Changes to a nanobody directed at MmyR

The starting design is a 117-residue nanobody that sets all three of its CDR loops against a mostly helical surface of MmyR, a TetR-family transcriptional regulator from Streptomyces. All structures and binding effects described here are computed, not measured.

Target sequence: MKQARAMRTRDQVLDAAAEEFALHGYAGTNLATVAVRTGMTKGALYGHFPSKKALADELVSQSTETWNTIGRSIAETACAPETALRALVLAVSRQMKHDIRFRAALRLAADCTMPAGGAPDLLDRIRREMAAAARDTQQQQAPYSPLATQPPDVVVHLLLTVAYGLSFAAERGAPGRSPATTDKVWELLLTALQLEDISTCHN

Starting nanobody: QVQLVESGGGLVQPGGSLRLSCAASRSISIFIYVGWYRQAPGKERESVASHALSGSAYYADSVKGRFTISRDNAKNTVYLQMNSLKPEDTAVYYCTTLGIRETLDSWGQGTQVTVSS

This is the structural model for those sequences.
């Protein structure tokens, strides 16, 4: 019989910490609160993770590997840079929605209170990948398309700002911030930017 | 397009256990998430548990500590282990997934779970 208790305990700590980091940021998160969420003592928690920094670094590291997997899948299947850009931004939004560890990692990557070093810069990687896809899209689109007139970094900033805003609104549980509303916001924006869905790729 | 087939539902007494399975027609290792929803008669469909690509798990408060989601990538199968079942767990349980490249969630046909004396 497999011993799953230790693995489940570590995952419970990671998920509880992710909830706290996503809501409060690095400086605002207290390991005592994480321990309470899991029903552990602080001593038992330190047995899994020796510091708040180590815990935050692990969340960012895991989320970077998750992003590498996603990016690889998109690169293998997108037939055009505009379908890749659409897939990348939707992947960010969907990961923030469905993966509390990814949401926390993006919060931490933008958090000036987090000590430097240890973990990869996930947000910078996402920005670079999206900017490359935006740049390639502009080189292939007609001169009057919405993307052809904008610097790639501005386009990426817009898309990520919307993704963060939708994630923050969902976290607060505001009325009218349903999953359907999030999907409609993306459909409106991406259609206005003339970004093709990856399903339009014909083989 | 992912096809999902649920199994493992049935009738069980309160306090009993069931394990639901969901077989996917494609690899589940690249799904944004896999999850279980349930719908009781006259109620809206609610999320029960989900498992993100990172390994993060979500559980509804009503099932925490009693239910466990897992996946077996080699078998392309998602599981829901349900312990200490209560009559209020009676519902049709649906498996759902979202792939990286997909516009819409994929859903199974559902499997009935009935918890009754």
């Amino acid at each position: 019989m497999k011993q799953a208790r230790a693995m489940r305990t570590r995952d419970q700590v990671l998920d509880a910490a992710a909830e706290e980091f996503a809501l409060h940021g690095y400086a605002g998160t207290n390991l005592a609160t994480v321990a309470v969420r899991t029903g552990m003592t602080k001593g038992a928690l330190y047995g899994h993770f020796p510091s708040k920094k180590a815990l935050a670094d692990e969340l960012v590291s895991q989320s970077t590997e998750t992003w590498n997997t996603i990016g690889r899948s998109i690169a293998e299947t997108a037939c055009a840079p505009e379908t890749a850009l659409r897939a990348l931004v939707l992947a960010v939004s969907r990961q923030m929605k469905h993966d509390i560890r990814f949401r926390a990692a993006l919060r931490l990557a933008a958090d000036c209170t987090m000590p430097a070093g240890g973990a990869p810069d996930l947000l910078d990687r996402i920005r670079r990948e999206m900017a490359a896809a935006a740049r390639d899209t502009q080189q292939q689109q007609a001169p009057y398309s919405p993307l052809a007139t904008q610097p790639p970094d501005v386009v990426v900033h817009l898309l990520l700002t919307v993704a963060y805003g939708l994630s923050f609104a969902a976290e607060r549980g505001a009325p009218g911030r349903s999953p359907a509303t999030t999907d409609k916001v993306w459909e409106l924006l991406l259609t206005a930017l003339q970004l093709e869905d990856i399903s339009t790729c014909h083989n | 397009q992912v096809q999902l087939v649920e199994s493992g539902g049935g009738l069980v007494q309160p306090g009993g256990s069931l394990r639901l399975s969901c077989a996917a027609s494609r690899s589940i290792s690249i799904f944004i998430y896999v999850g279980w929803y349930r719908q009781a008669p006259g109620k809206e469909r609610e999320s029960v548990a989900s498992h993100a690509l990172s390994g993060s798990a979500y559980y509804a408060d009503s099932v925490k500590g009693r239910f466990t989601i897992s996946r077996d990538n080699a078998k392309n199968t998602v599981y829901l282990q349900m312990n200490s079942l209560k009559p209020e767990d009676t519902a049709v349980y649906y498996c759902t997934t979202l792939g990286i490249r997909e516009t819409l969630d994929s859903w199974g046909q559902g499997t009935q779970v009935t918890v009754s004396s």

Numbering is sequential along each chain, not an antibody scheme. In CDR1, Ile32 rests on target Arg94 and His98, and Tyr33 shares that histidine. In CDR2, Ala52 and Ser54 meet target Asp99, Leu53 lies against target Thr66 and Ile70, and Ser56 and Ala57 hydrogen-bond to target Asp15. In CDR3, Leu98 and Glu102 engage target Arg94, Ile100 covers target Ile70 and Ile74, Arg101 reaches target Thr77 and Ile198, and Thr103 hydrogen-bonds to target Asp197. This design is the first baseline, and every change is to the binder.

Variant 1. Alanine 52, which touches target Asp99, goes to histidine, and leucine 98, which lies against target Arg94, goes to glutamine. The variant shows far poorer predicted binding, and the baseline stays. No reliable pose emerges, so neither crowding at 52 nor lost nonpolar contact at 98 can be confirmed as the cause.

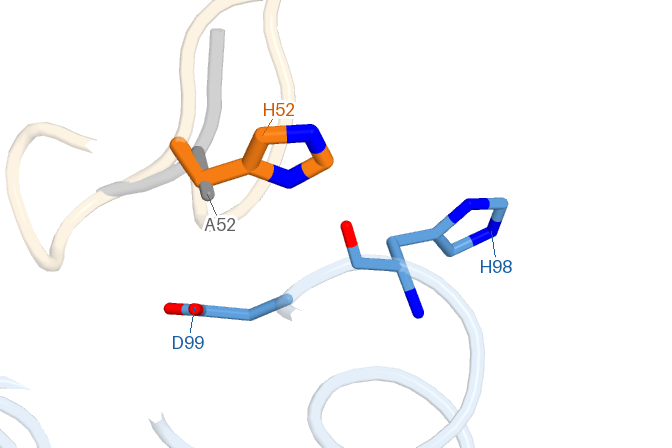
Alanine 52 to histidine, with the old side chain gray, the new one orange, and target His98 and Asp99 blue. Here and below, any dashes link polar atoms that lie close in one sampled model; some don't hold up in repeat predictions, and the text doesn't count them.

Variant 2. Leucine 104, which has no steady contact with the target, goes to arginine. The change is predicted to stabilize the complex, and this variant becomes the baseline. Arg104 finds no consistent partner in this model either, so the contacts do not explain the gain.

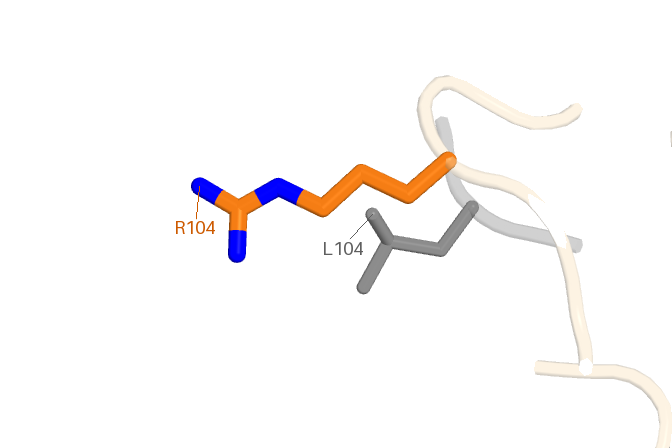
Leucine 104 to arginine, with no target residue near enough to draw.

Variant 3. Isoleucine 30, which grazes target Ser73, goes to proline, and serine 54, hydrogen-bonded to target Asp99, goes to threonine. The expected effect on affinity is strongly detrimental, and both changes are dropped. The binder cannot be placed with confidence. Proline may restrict CDR1, or threonine's extra methyl may disturb the hydrogen bond, but the pair does not separate these possibilities.

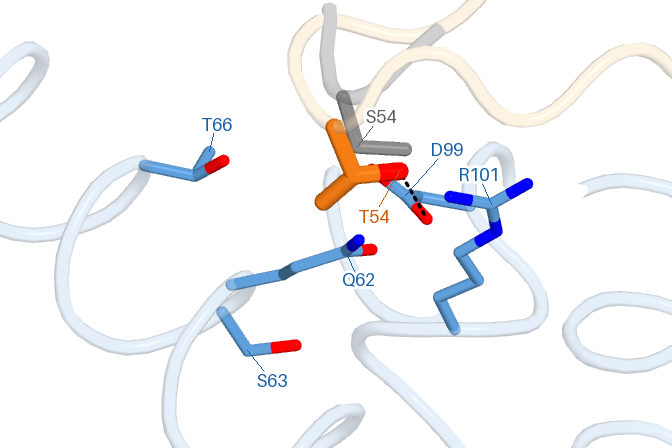
Serine 54 to threonine, near target Thr66, Asp99 and Arg101.

Variant 4. Isoleucine 32, resting on target Arg94 and His98, goes to leucine. Once leucine is introduced, the nanobody is predicted to be a weaker binder, so isoleucine stays. Leu32 touches target Ile70 instead of either former partner. The two side chains are isomers, which suggests that the position of the branch matters here.

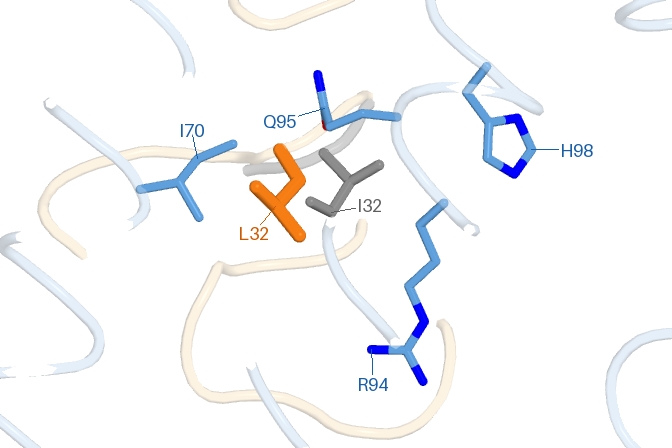
Isoleucine 32 to leucine, among target Ile70, Arg94, Gln95 and His98.

Variant 5. Isoleucine 28, with no regular target partner, goes to asparagine. The variant shows essentially unchanged predicted binding and is not carried forward. Asn28 also makes no lasting contact, which probably explains why a polar side chain can stand in for a nonpolar one.

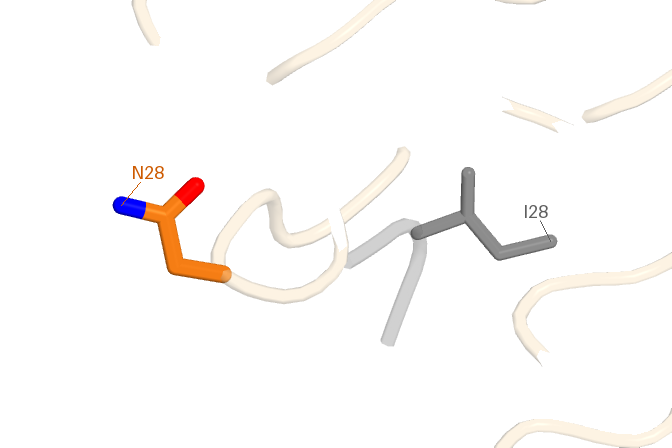
Isoleucine 28 to asparagine, with the old binder laid onto the new pose and no target residue within drawing range.

Variant 6. Leucine 98, against target Arg94, goes to glutamate, and arginine 101, against target Thr77, goes to phenylalanine. The pair leaves the computed stability of the complex about the same, and the baseline holds. In a shifted pose, Glu98 forms salt bridges with target Arg94 and Lys97 and hydrogen-bonds to target His98. Phe101 nestles among target Ile74, Thr77, Ala78, Thr83 and Ala87. The added contacts bring no net gain, perhaps because stripping water from charged groups offsets them.

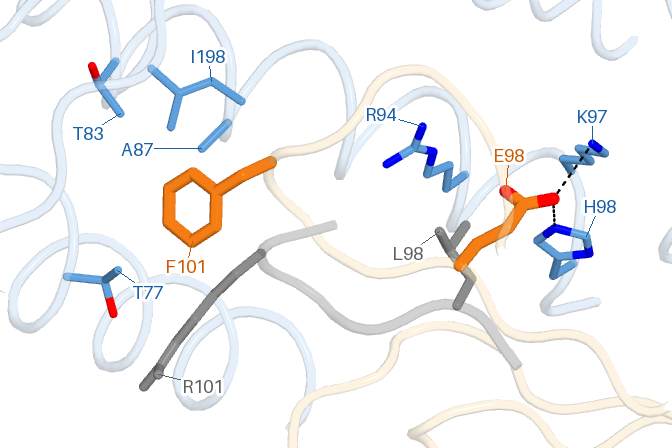
Arginine 101 to phenylalanine and leucine 98 to glutamate, with target Thr77, Thr83, Ala87, Arg94, Lys97 and His98.

Variant 7. Alanine 52, beside target Asp99, goes to phenylalanine. The modelled effect on affinity is severely detrimental, and alanine is retained. The ring contacts target His98 and Asp99, while binder Ile32 loses its hold on that histidine. Together with the histidine tried in variant 1, this suggests that position 52 has little room for a ring.

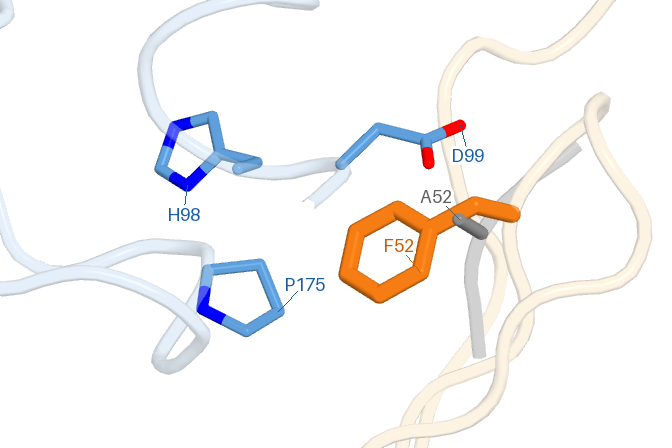
Alanine 52 to phenylalanine, with target His98, Asp99 and Pro175.

Variant 8. Glycine 55, just brushing target Arg101, goes to valine, and arginine 104, without a steady partner, goes to methionine. With both introduced, the nanobody is expected to bind much more weakly, and neither is kept. There is no dependable pose to inspect. Valine may strain a turn that suits glycine, but removing Arg104 could also contribute.

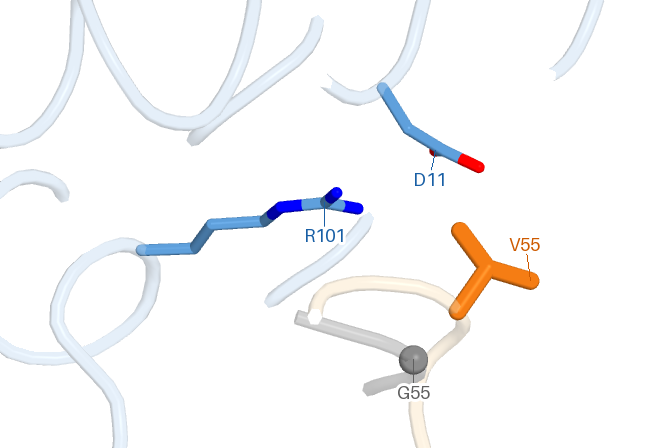
Glycine 55 to valine, with the variant laid onto the earlier design's pose near target Asp11 and Arg101.

Variant 9. Threonine 103, which in this baseline only skims target Arg94, Asp197 and Ser199, goes to arginine. The variant shows poorer predicted binding and is set aside. Arg103 makes a backbone hydrogen bond to target Arg94 but brings its positive charge close to target Arg86, and binder Ile32 leaves target His98. Repulsion is a plausible cause.

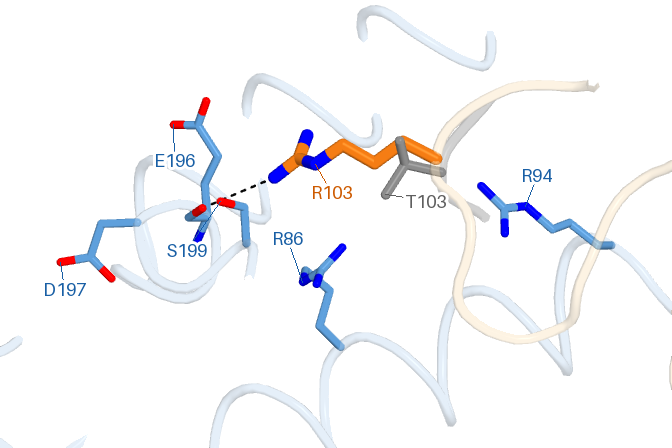
Threonine 103 to arginine, with target Arg86, Arg94, Asp197 and Ser199.

Variant 10. Leucine 53, on target Thr66 and Ile70, goes to isoleucine, and isoleucine 100, on target Ile70 and Ile74, goes to valine. The pair is computed to destabilize the complex and is not adopted. Ile53 keeps only Thr66, whereas Val100 keeps both partners and adds target Ser73. Binder Ile32 again loses target His98. Thinner coverage of target Ile70 may matter, though neither change is isolated.

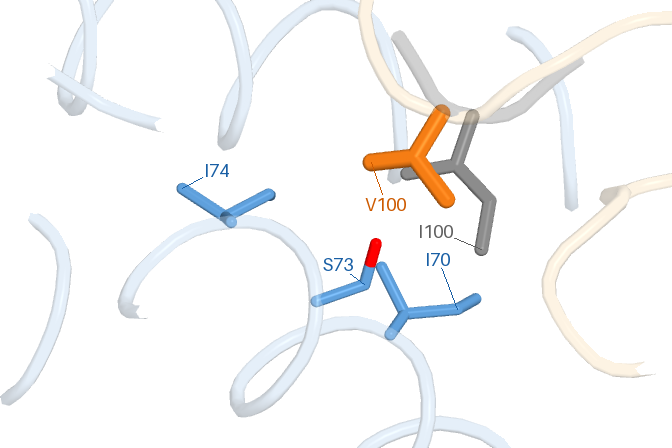
Isoleucine 100 to valine, against target Ile70, Ser73 and Ile74.

Variant 11. Isoleucine 30, in glancing contact with target Ser73, goes to leucine, and serine 54, hydrogen-bonded to target Asp99, goes to asparagine. The predicted effect on affinity is beneficial, and both changes join Arg104 in the baseline. Leu30 has no steady contact, while Asn54 preserves the bond to Asp99. The pose shifts: binder Ile32 gains target Ile70, Tyr33 gains target Arg94, and Ser50 hydrogen-bonds to target His98. In exchange, Ile32 leaves target His98, Leu53 leaves target Thr66, and Ser56 leaves target Arg101. The new seating may account for the gain, which cannot be assigned to either change alone.

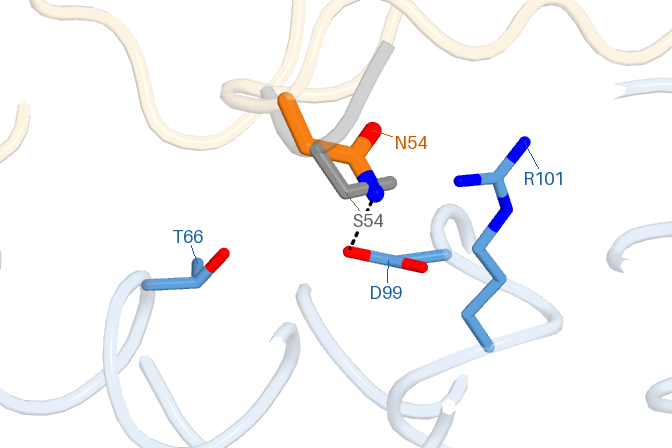
Serine 54 to asparagine, with target Thr66, Asp99 and Arg101.

Variant 12. Arginine 101, now hydrogen-bonded to target Ser73 and resting on target Thr77, goes to tyrosine. With tyrosine in place, the nanobody is modelled as a much weaker binder, so arginine stays. The ring gathers many contacts, including target Thr77, Ala78, Thr83, Ala87 and His202. However, the pose moves, separating binder Tyr33 from target Arg94, Ser50 from target His98, and Leu98 from target Leu90. The local fit seems to come at the expense of the central interface.

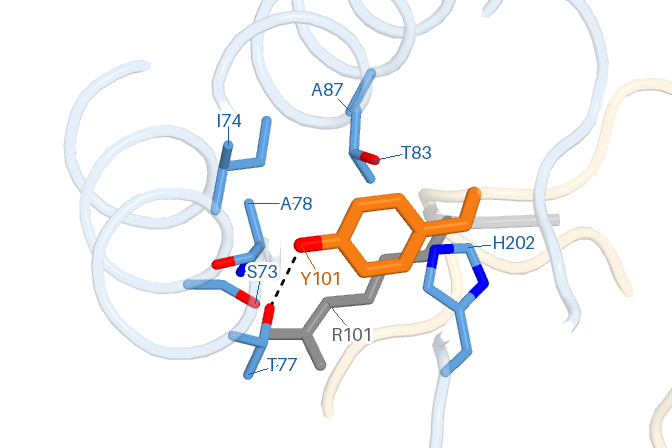
Arginine 101 to tyrosine, with the old binder laid onto the new pose near target Ser73, Thr77, Ala78, Thr83 and Ala87.

Variant 13. Tyrosine 33, against target Arg94 and His98, goes to phenylalanine, and arginine 104, which in this baseline forms a salt bridge with target Asp197, goes to threonine. The variant shows far poorer computed binding and is discarded. In an altered pose, Phe33 retains only His98, Thr104 merely grazes target Arg94, and binder Lys64 approaches the like charge of target Arg37. Losing the salt bridge, the tyrosine hydroxyl or both could be responsible.

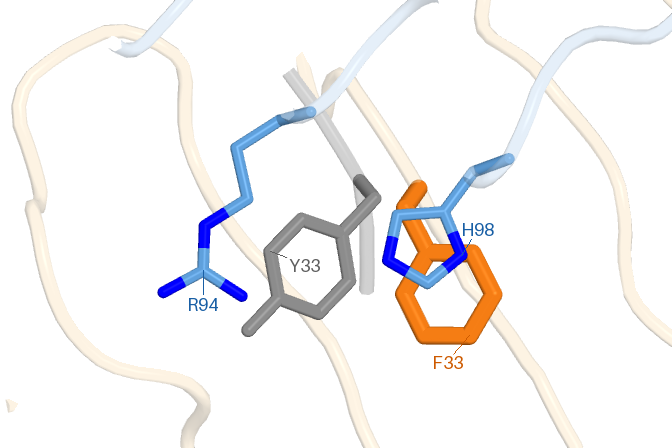
Tyrosine 33 to phenylalanine, beside target Arg94 and His98.

Variant 14. Threonine 103, which contacts target Arg86 and hydrogen-bonds to the backbone of target Ile198, goes to isoleucine. The change is predicted to destabilize the complex greatly, and threonine remains. Ile103 lies against target Arg86 and Leu90 but has no hydroxyl to offer Ile198. The binder shifts, and its Tyr33, Ser50 and Leu53 lose target Arg94, His98 and Ile70, respectively. A small polar residue here probably helps set the pose.

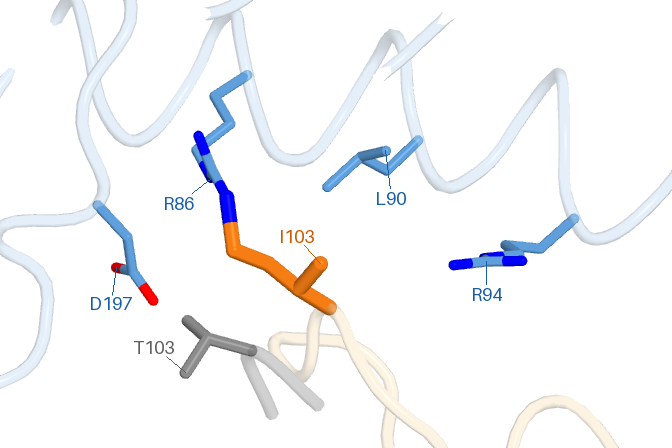
Threonine 103 to isoleucine, with the old binder laid onto the new pose near target Arg86, Leu90, Arg94 and Asp197.

Variant 15. Isoleucine 32, now seated among target Ile70, Ala91, Arg94 and Gln95, goes to leucine, and serine 50, hydrogen-bonded to target His98, goes to lysine. The expected effect on affinity is heavily detrimental, and the baseline stands. No trustworthy pose results. Leucine may fit poorly, and lysine may be too long for the serine's place, but their shares are unknown.

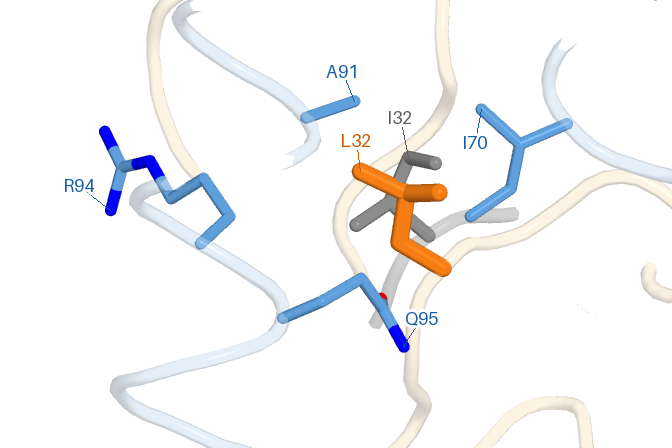
Isoleucine 32 to leucine, with target Ile70, Ala91, Arg94 and Gln95.

Variant 16. Leucine 98, lying on target Leu90 and Arg94, goes to glutamate. Once it is introduced, the nanobody becomes a much weaker binder in the prediction, and leucine is kept. Glu98 forms a salt bridge with Arg94, but the pose shifts and binder Ile32 and Tyr33 both lose that arginine. The charge pair apparently cannot replace the nonpolar packing. Glutamate is tolerated in variant 6, but on a different baseline and alongside Phe101.

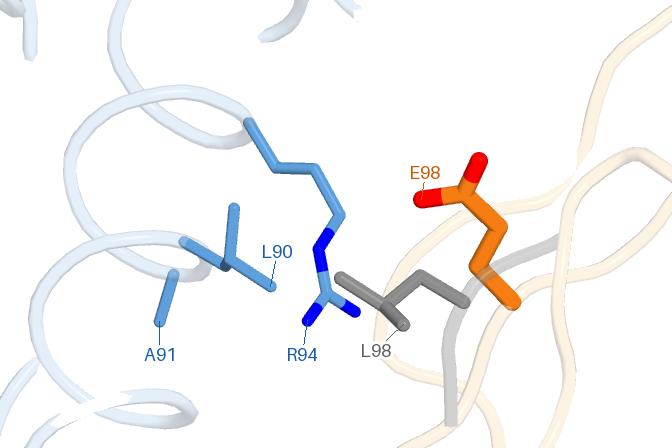
Leucine 98 to glutamate, near target Leu90, Ala91 and Arg94.

Variant 17. Glycine 99, which has no consistent target contact, goes to asparagine. The variant shows poorer modelled binding and is not retained. Asn99 finds no steady partner either, while binder Ile32 loses target Arg94 and Leu53 regains target Thr66. The effect looks indirect, possibly through a CDR3 backbone shape that glycine adopts more easily.

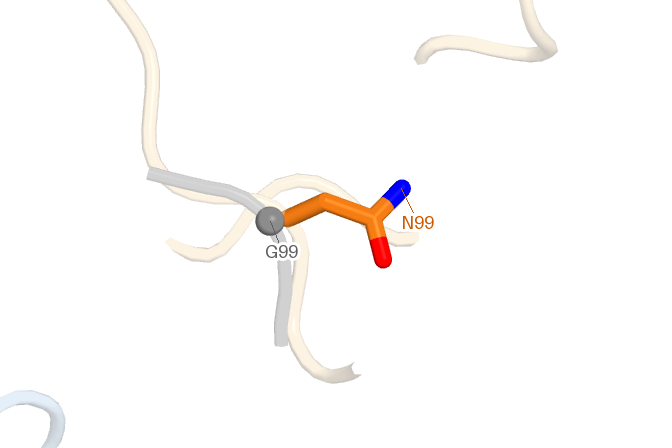
Glycine 99 to asparagine, with no target residue close enough to show.

Variant 18. Isoleucine 32, touching target Ile70, Ala91, Arg94 and Gln95, goes to leucine, this time with Ser50 intact. The change is computed to destabilize the complex sharply and is dropped. Leu32 holds only Ile70, and binder Tyr33, Ser50 and Leu53 lose target Arg94, His98 and Ile70, respectively. As in variant 4, isoleucine's branch next to the backbone appears to fit this site better.

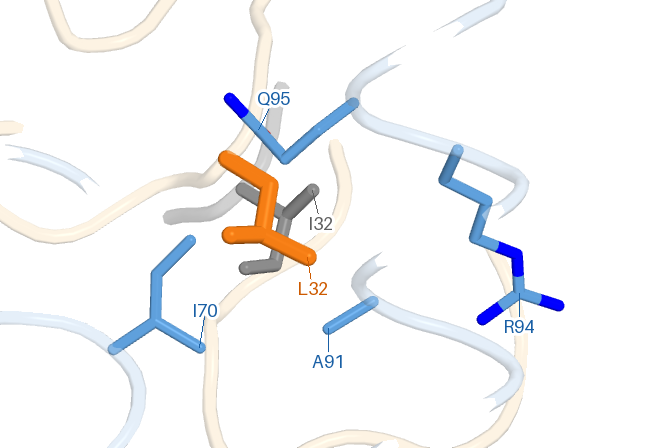
Isoleucine 32 to leucine, shown against target Ile70, Ala91, Arg94 and Gln95.

The best design overall is variant 11, carrying isoleucine 30 to leucine, serine 54 to asparagine and leucine 104 to arginine. It is predicted to bind better than the start, and its interface is modelled with moderate confidence.

Final nanobody: QVQLVESGGGLVQPGGSLRLSCAASRSISLFIYVGWYRQAPGKERESVASHALNGSAYYADSVKGRFTISRDNAKNTVYLQMNSLKPEDTAVYYCTTLGIRETRDSWGQGTQVTVSS

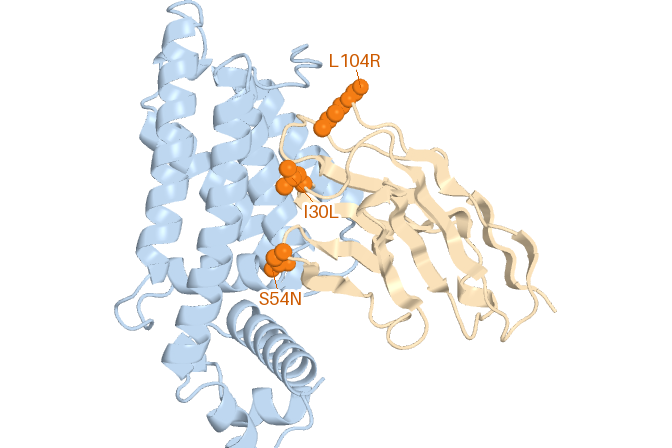
The whole final complex, with the target pale blue, the binder pale orange and the side chains that differ from the start as orange spheres.

The predictions favor a binder centered on the target helix that carries Leu90, Arg94 and His98. Binder Ile32, Tyr33 and Leu98 pack around target Arg94, while binder Asp105 pairs with its charge. The clearest preference is for isoleucine over leucine at 32. Nearby, the binder's nonpolar Leu53 and Ile100 cover target Ile70.

Around this center, the models favor polar partners: Tyr37 for target Lys97, Ser50 for target His98, Asn54 for target Asp99, Arg101 for target Ser73, Thr103 for the backbone of target Ile198, and Arg104 for target Asp197. Single changes support the choices at 101, 103 and 104, whereas the others rest on paired changes or on contacts alone.

The predictions argue against rings at binder position 52, arginine or isoleucine at 103, and giving up glycine at 99, and perhaps at 55. They also give no reward for a new salt bridge or a well-packed aromatic ring when it draws the binder away from its packing around target Arg94.